The target, a glycoside hydrolase family 19 catalytic domain-containing protein from Sphingomonadales (possibly a single domain of it): MTFDPTKFFATLRIKLGRLSQLQVNGFNAVLKACEGAPLSYAAYMLATAWHETGATMQPVRESPNASEAWRKKNLRYWPHYGRGYVQVTWPKNYAWLDAEAAASGLTQPGDILANLDLAMRPDIAALALRKGMEEGRYDAQGKKMSQRLPAQGAASITQYINARYLVNVQDRAAMVAGYAKIFENALLDGGWK

The starting design, a 63-residue minibinder: GMPDSDEYYVLSVWYRKNGKDVRKVYTFPNADDPRMKETVKEVLDALKEELGVEEYRIERKRK

The predicted pose of the binder on its target:
Amino acid sequence: MTFDPTKFFATLRIKLGRLSQLQVNGFNAVLKACEGAPLSYAAYMLATAWHETGATMQPVRESPNASEAWRKKNLRYWPHYGRGYVQVTWPKNYAWLDAEAAASGLTQPGDILANLDLAMRPDIAALALRKGMEEGRYDAQGKKMSQRLPAQGAASITQYINARYLVNVQDRAAMVAGYAKIFENALLDGGWK
Amino acid sequence: GMPDSDEYYVLSVWYRKNGKDVRKVYTFPNADDPRMKETVKEVLDALKEELGVEEYRIERKRK
Repeated sequence: MTFDPTKFFATLRIKLGRLSQLQVNGFNAVLKACEGAPLSYAAYMLATAWHETGATMQPVRESPNASEAWRKKNLRYWPHYGRGYVQVTWPKNYAWLDAEAAASGLTQPGDILANLDLAMRPDIAALALRKGMEEGRYDAQGKKMSQRLPAQGAASITQYINARYLVNVQDRAAMVAGYAKIFENALLDGGWK
Repeated sequence: GMPDSDEYYVLSVWYRKNGKDVRKVYTFPNADDPRMKETVKEVLDALKEELGVEEYRIERKRK
């Protein structure tokens, strides 16, 4: 059974209203990166991207309305500030992303280290979201997705609430869990797994 | 994320677990966002399914 994006987006439009082409492009980038992932993992990664981008589904730069000069003066970790669907921050995480993107065939080794803004390229941002969350790279307690979400089928709402730790916070955990249930239902309507 | 407004929702649920009465409280920012009420309903419905919620309260509060 093949995933049907038309049914997926039809369900989303019922729950979220009209979607712009940029939002659709962002959903498609995340969905592509989520191929083969369990239902609840894909649902939660979509919810995280939705929340972290302010619902635009476009990869974001930390302090997006500030100048680069402002970021250089005010962000201790400049130039390795947050970028993407999940805010990849710090030199070690960029080195990790550089290696992962090259291993995935998206870049050549060193490309991201030479141009950190590549972390906002949608396919790379979606890879950082998936691989980073799956491996527990950002998790507040060092737990992997497999330790917080079920390996198959729908997650319970309390599992989605607790999954907020995967991005090193607990604020807005219930809100993001609610988005995850919306995306879970849309993924099911599209035939995910 | 989206900037928070002054107003937010509080969802309180009551249910029984292992013979004891349990209360859980969840907050949702940006009550001015019309999608937020739908999000609260989605979470409430899922809590009813998972926990067997006996009573609930949705309040709109100001910071």

The site is largely helical, and the binder meets it mainly with helix 1 and strand 2. Along the helix, Met36 and Thr39 rest on target Met175, while Val43, Ala46 and Leu47 gather around target Ile157. Binder Arg35 lies against target Leu16 and Trp50, Glu42 pairs with target Lys15, and Glu50 hydrogen-bonds to the target segment from Ser156 to Thr158. On the strand, Tyr26, Phe28 and Pro29 together cover target Ile161, Arg172, Ala174 and Met175. Asp4, in a binder loop, forms a salt bridge with target Arg172.

All structures and binding outcomes here are computational predictions, and none has been measured. The designs form a ranked series, each made from and compared with the current lead, meaning the best design up to that point.

Design 1 makes the edit E38V in helix 1, where Glu38 has no stable contact with the target. Think of E38V as a large upgrade to predicted binding, and one that passes into the current lead. Val38 only grazes target Lys15 and Ile182, too little to explain so large a gain. Removing an acidic group from the edge of a nonpolar patch may contribute.

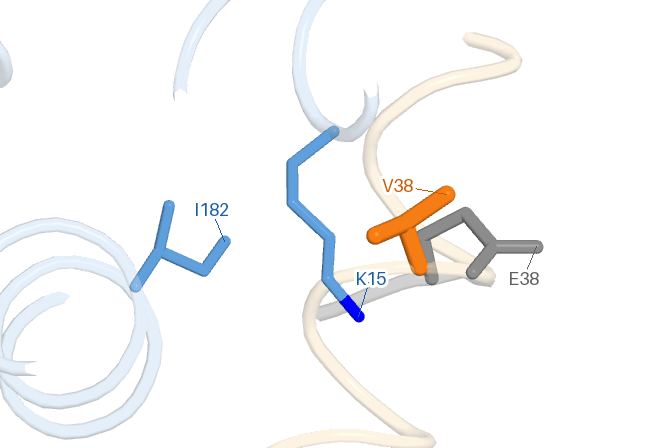
E38V with target Lys15 and Ile182, showing the old side chain in gray, the new one in orange and target residues in blue. Each close-up shows one of several predicted models, with close polar atoms joined by dashes; the text goes by what most predictions agree on, which may be fewer bonds.

Design 2 carries E42R. Binder Glu42 forms a salt bridge with target Lys15 and leans on Ile182. This variant's predicted engagement with the target fades, and the edit is dropped. Arg42 still reaches Ile182 but sets a positive charge near Lys15, probably turning attraction into repulsion. Binder Thr39 also loses touch with target Gly178 and Tyr179.

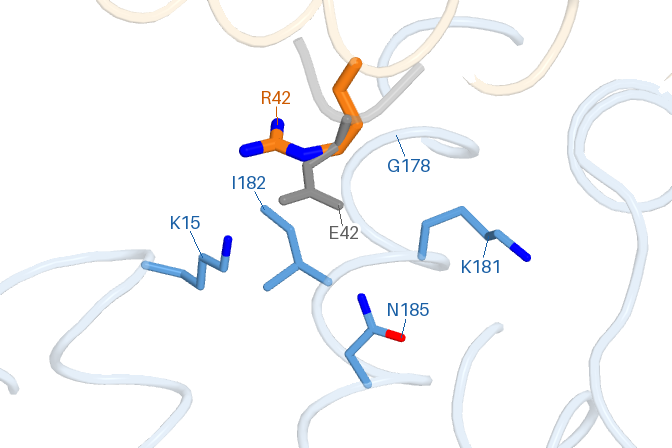
E42R with target Lys15, Lys181 and Ile182.

Design 3 tries E42S, again replacing the glutamate that meets target Lys15 and Ile182. The binder bearing E42S is predicted to underperform the current lead. Ser42 hydrogen-bonds to the backbone of target Gly178 and touches Ile182, but the salt bridge is gone, and binder Glu50 lets go of target Thr158. A small polar side chain seems to offer too little in exchange.

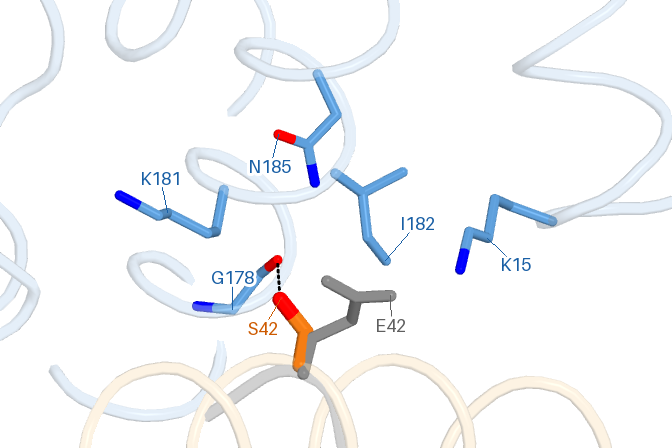
E42S with target Lys15, Gly178 and Ile182.

Design 4, E42V, swaps the same salt-bridging glutamate for a branched nonpolar residue. This edit counts as an upgrade to modelled binding, making E38V+E42V the current lead. Val42 lies against target Lys181 and Ile182. Compact hydrophobic packing, perhaps involving the lysine's hydrocarbon stem, appears to be worth more here than the charge pair.

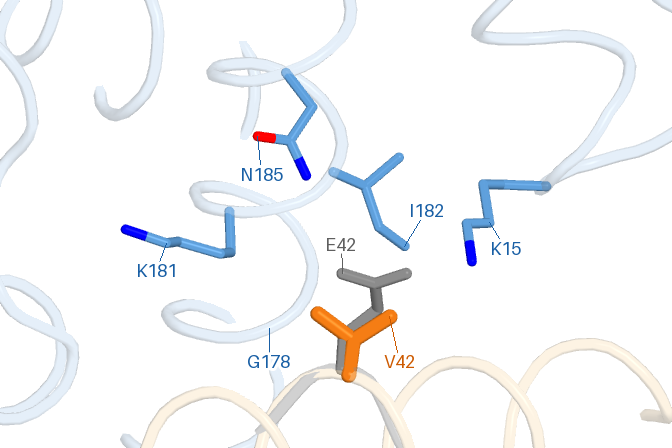
E42V with target Lys15, Lys181 and Ile182.

Design 5 introduces G1Q at the binder's N-terminus, where Gly1 has no lasting target partner. Computed engagement remains about steady, and the current lead stands. Gln1 just brushes target Gly54, presumably too lightly to matter at the end of a chain.

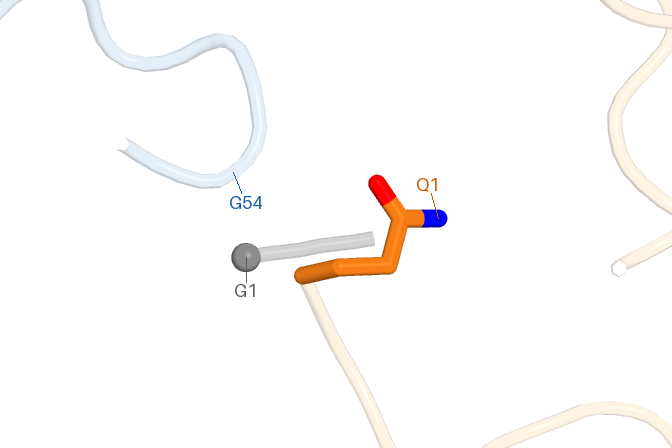
G1Q with target Gly54.

Design 6 makes Y26F in strand 2, where Tyr26 covers target Ile161 and Ala174. The binder bearing Y26F is predicted to perform like the current lead, which keeps its tyrosine. Phe26 covers the same residues, suggesting that the ring supplies the contact and the hydroxyl adds little.

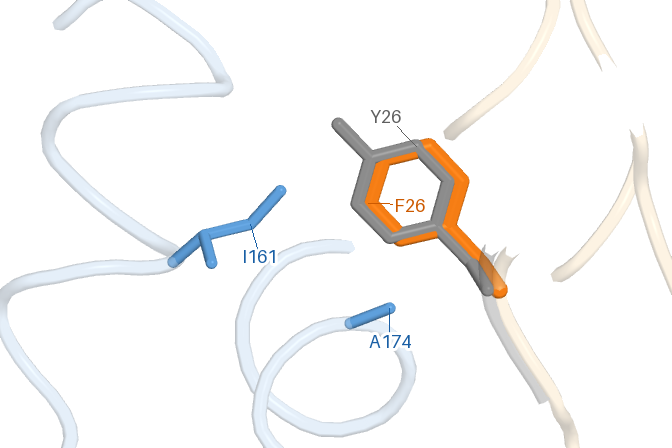
Y26F with target Ile161 and Ala174.

Design 7 carries A46V in helix 1, where the current lead's Ala46 sits against target Ile157. Think of A46V as a large downgrade to predicted binding. Val46 touches target Lys181 as well as Ile157, but binder Glu50 loses its hydrogen bonds to target Thr158, and binder Thr39 parts from target Tyr179. The likely cause is crowding, with the added bulk shifting the helix enough to disturb contacts on either side.

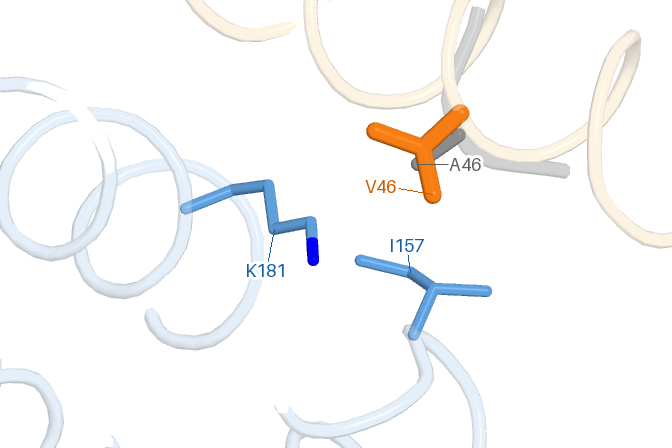
A46V with target Ile157 and Lys181.

Design 8 tests E50H. Binder Glu50 lies along target Ser156, Ile157 and Thr158, hydrogen-bonding to the backbone of the latter two and to the Thr158 side chain. The variant's modelled engagement fades sharply, so glutamate stays. His50 keeps the same neighbors and a bond to the Thr158 side chain, but the backbone bonds disappear. A carboxylate is well suited to accepting hydrogen bonds from adjacent amides at the start of a target helix, an arrangement that histidine probably cannot reproduce.

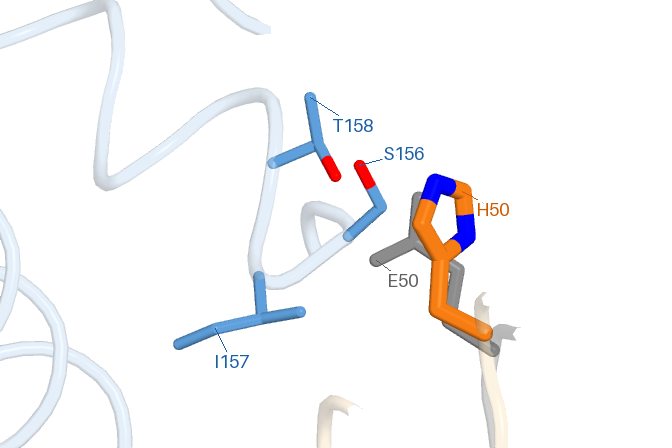
E50H with target Ser156, Ile157 and Thr158.

Design 9 makes T39V in helix 1, where Thr39 nestles against target Met175, Gly178 and Tyr179. The binder bearing T39V is predicted to outperform the current lead and takes its place, giving E38V+T39V+E42V. Val39 has the same partners. Valine is close to threonine in shape, so the gain plausibly comes from replacing a hydroxyl with a methyl group in mostly nonpolar surroundings.

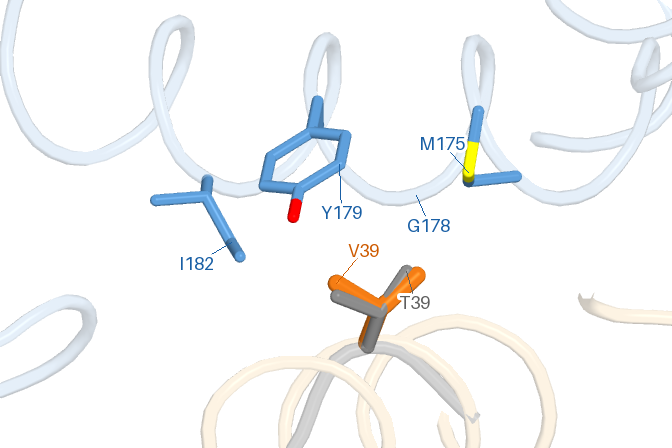
T39V with target Met175, Gly178 and Tyr179.

Design 10, V42F, enlarges the binder residue that rests on target Lys181 and Ile182. The edit amounts to a downgrade in computed binding, and valine is retained. Phe42 keeps those partners and extends to target Lys15, so the contacts alone do not explain the loss. The ring may be too bulky to settle well between the helices.

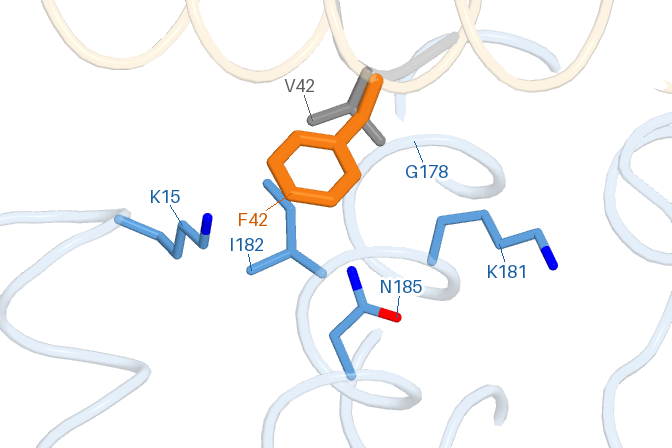
V42F with target Lys15, Lys181 and Ile182.

Design 11 carries F28Y in strand 2, where Phe28 lies over target Ala174 and Met175. Engagement with the target is expected to weaken, and the edit is set aside. Tyr28 holds the same local contacts, but binder Glu50 loses its packing and hydrogen bonds with target Thr158. Accommodating the hydroxyl may nudge the whole binder out of position.

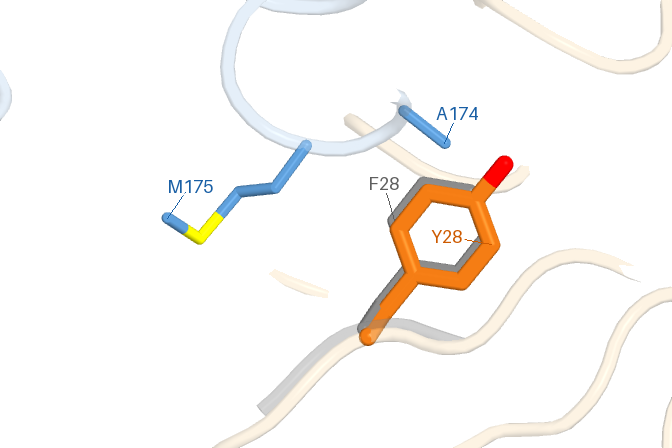
F28Y with target Ala174 and Met175.

Design 12 makes M2G in the binder's N-terminal loop, where Met2 touches target Gly54. The binder bearing M2G performs much like the current lead in the predictions, and Met2 stays. Gly2 has no persistent target contact, which suggests that the methionine's packing contributes little.

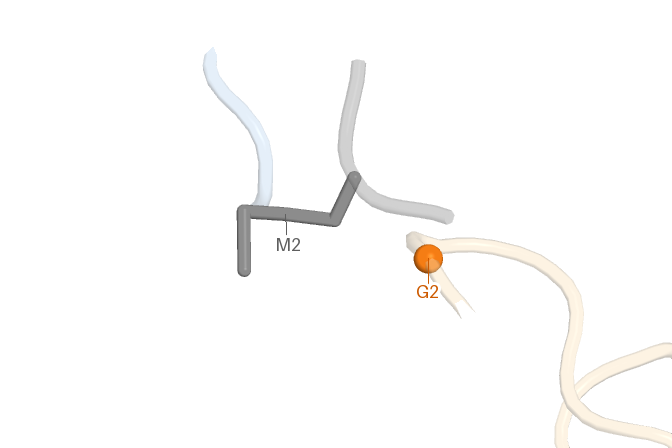
M2G, with the old binder laid onto the new pose and no target residue near enough to draw.

Design 13 repeats Y26F, now with Val39 present and Tyr26 still covering target Ile161 and Ala174. Think of Y26F as again neutral for predicted binding; it is not carried forward. Phe26 preserves the packing, so the hydroxyl seems dispensable in this background too.

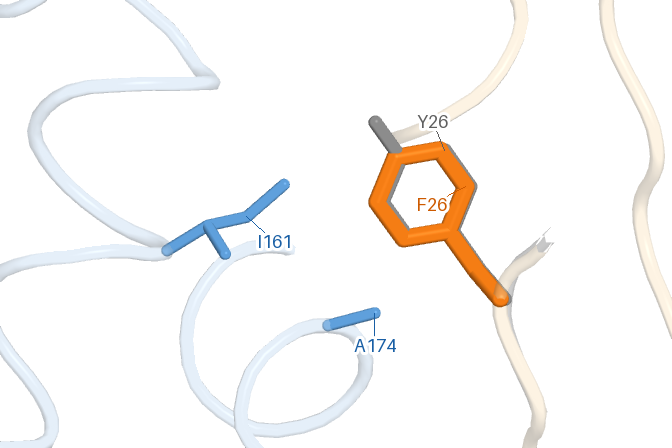
Y26F with target Ile161 and Ala174.

Design 14 tries V39F, replacing the valine seated on target Met175, Gly178 and Tyr179. The variant's predicted engagement fades, leaving the current lead in place. Phe39 keeps Tyr179 but trades Met175 and Gly178 for target Leu16 and Ile182. The ring probably cannot fit the shallow space over Gly178 that threonine and valine both occupy.

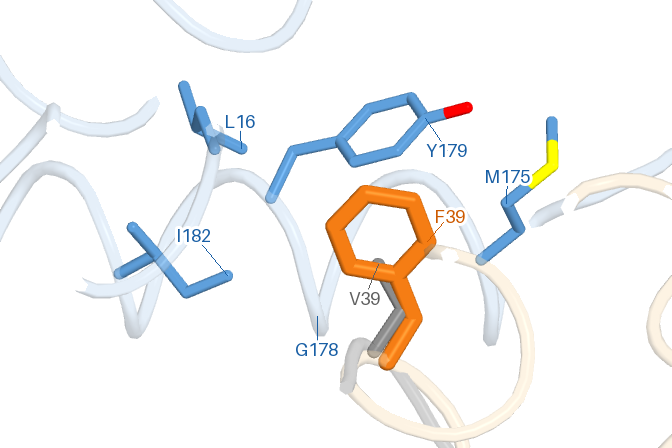
V39F with target Leu16, Met175, Gly178, Tyr179 and Ile182.

Design 15 carries K61R in strand 3, where Lys61 makes no consistent contact with the target. The binder bearing K61R is expected to roughly match the current lead, which is retained. Arg61 also finds no partner, and conserving the charge outside the interface presumably changes little.

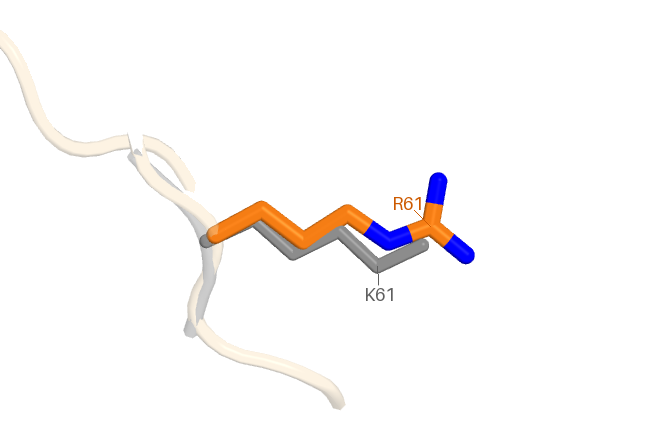
K61R, with no target residue near enough to draw.

Design 16 makes V25T in strand 2, where Val25 has no stable target partner. The edit reads as neutral for modelled binding and is not kept. Thr25 likewise stays out of the interface. Side chains alternate faces along a strand, so this one probably points away from the surface that binder Tyr26 touches.

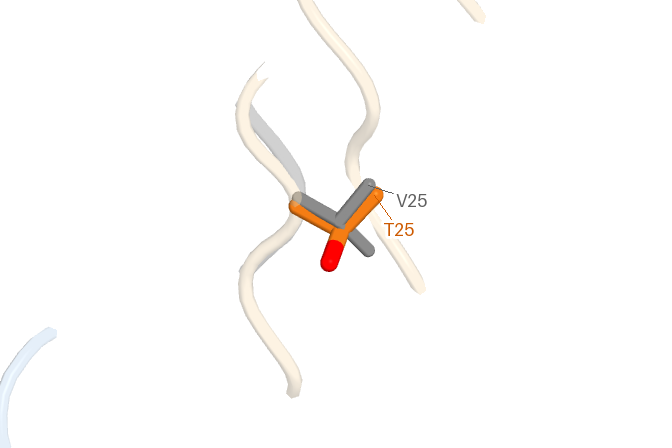
V25T, with no target residue near enough to draw.

Design 17 introduces G1S at the binder's terminal glycine, which has no steady hold on the target. Predicted engagement remains about level, and the current lead is unchanged. The Ser1 backbone hydrogen-bonds to the backbone of target Gly54, but the cost of ordering a loose terminus may cancel any benefit.

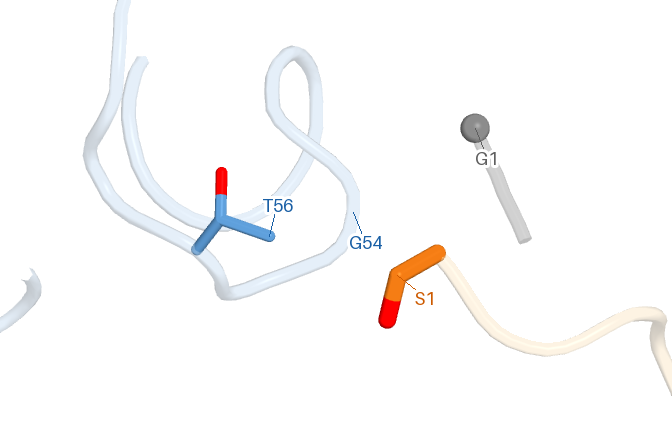
G1S with target Gly54 and Thr56, the old binder laid onto the new pose.

The best design overall is design 9, E38V+T39V+E42V, which ranks far above the start in predicted binding and has a confidently modelled interface.

Its sequence: GMPDSDEYYVLSVWYRKNGKDVRKVYTFPNADDPRMKVVVKVVLDALKEELGVEEYRIERKRK

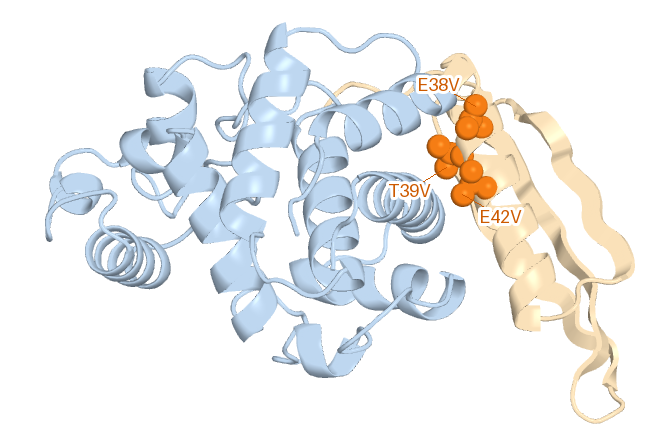
The final complex, with the target in pale blue, the binder in pale orange and the side chains changed by E38V+T39V+E42V as orange spheres.

For this target, the predictions favor a binder helix with a compact, nonpolar face. Valine suits binder position 39, over target Met175, Gly178 and Tyr179, and position 42, against target Lys181 and Ile182. It is also strongly preferred to glutamate at position 38, although direct contacts do not show why. Binder position 46 favors a small alanine beside target Ile157, and position 50 a glutamate that can hydrogen-bond to the backbone of target Ile157 and Thr158. On the binder's strand, position 28 prefers phenylalanine to tyrosine, while position 26 accepts either. Binder Asp4, Pro29, Arg35, Met36, Val43 and Leu47 also line the interface but are untested, and the edits at positions 1, 2, 25 and 61 make little predicted difference.

The predictions argue against extra bulk at binder positions 39, 42 and 46, a positive charge or small polar side chain at 42, and edits that pull Glu50 away from the target backbone.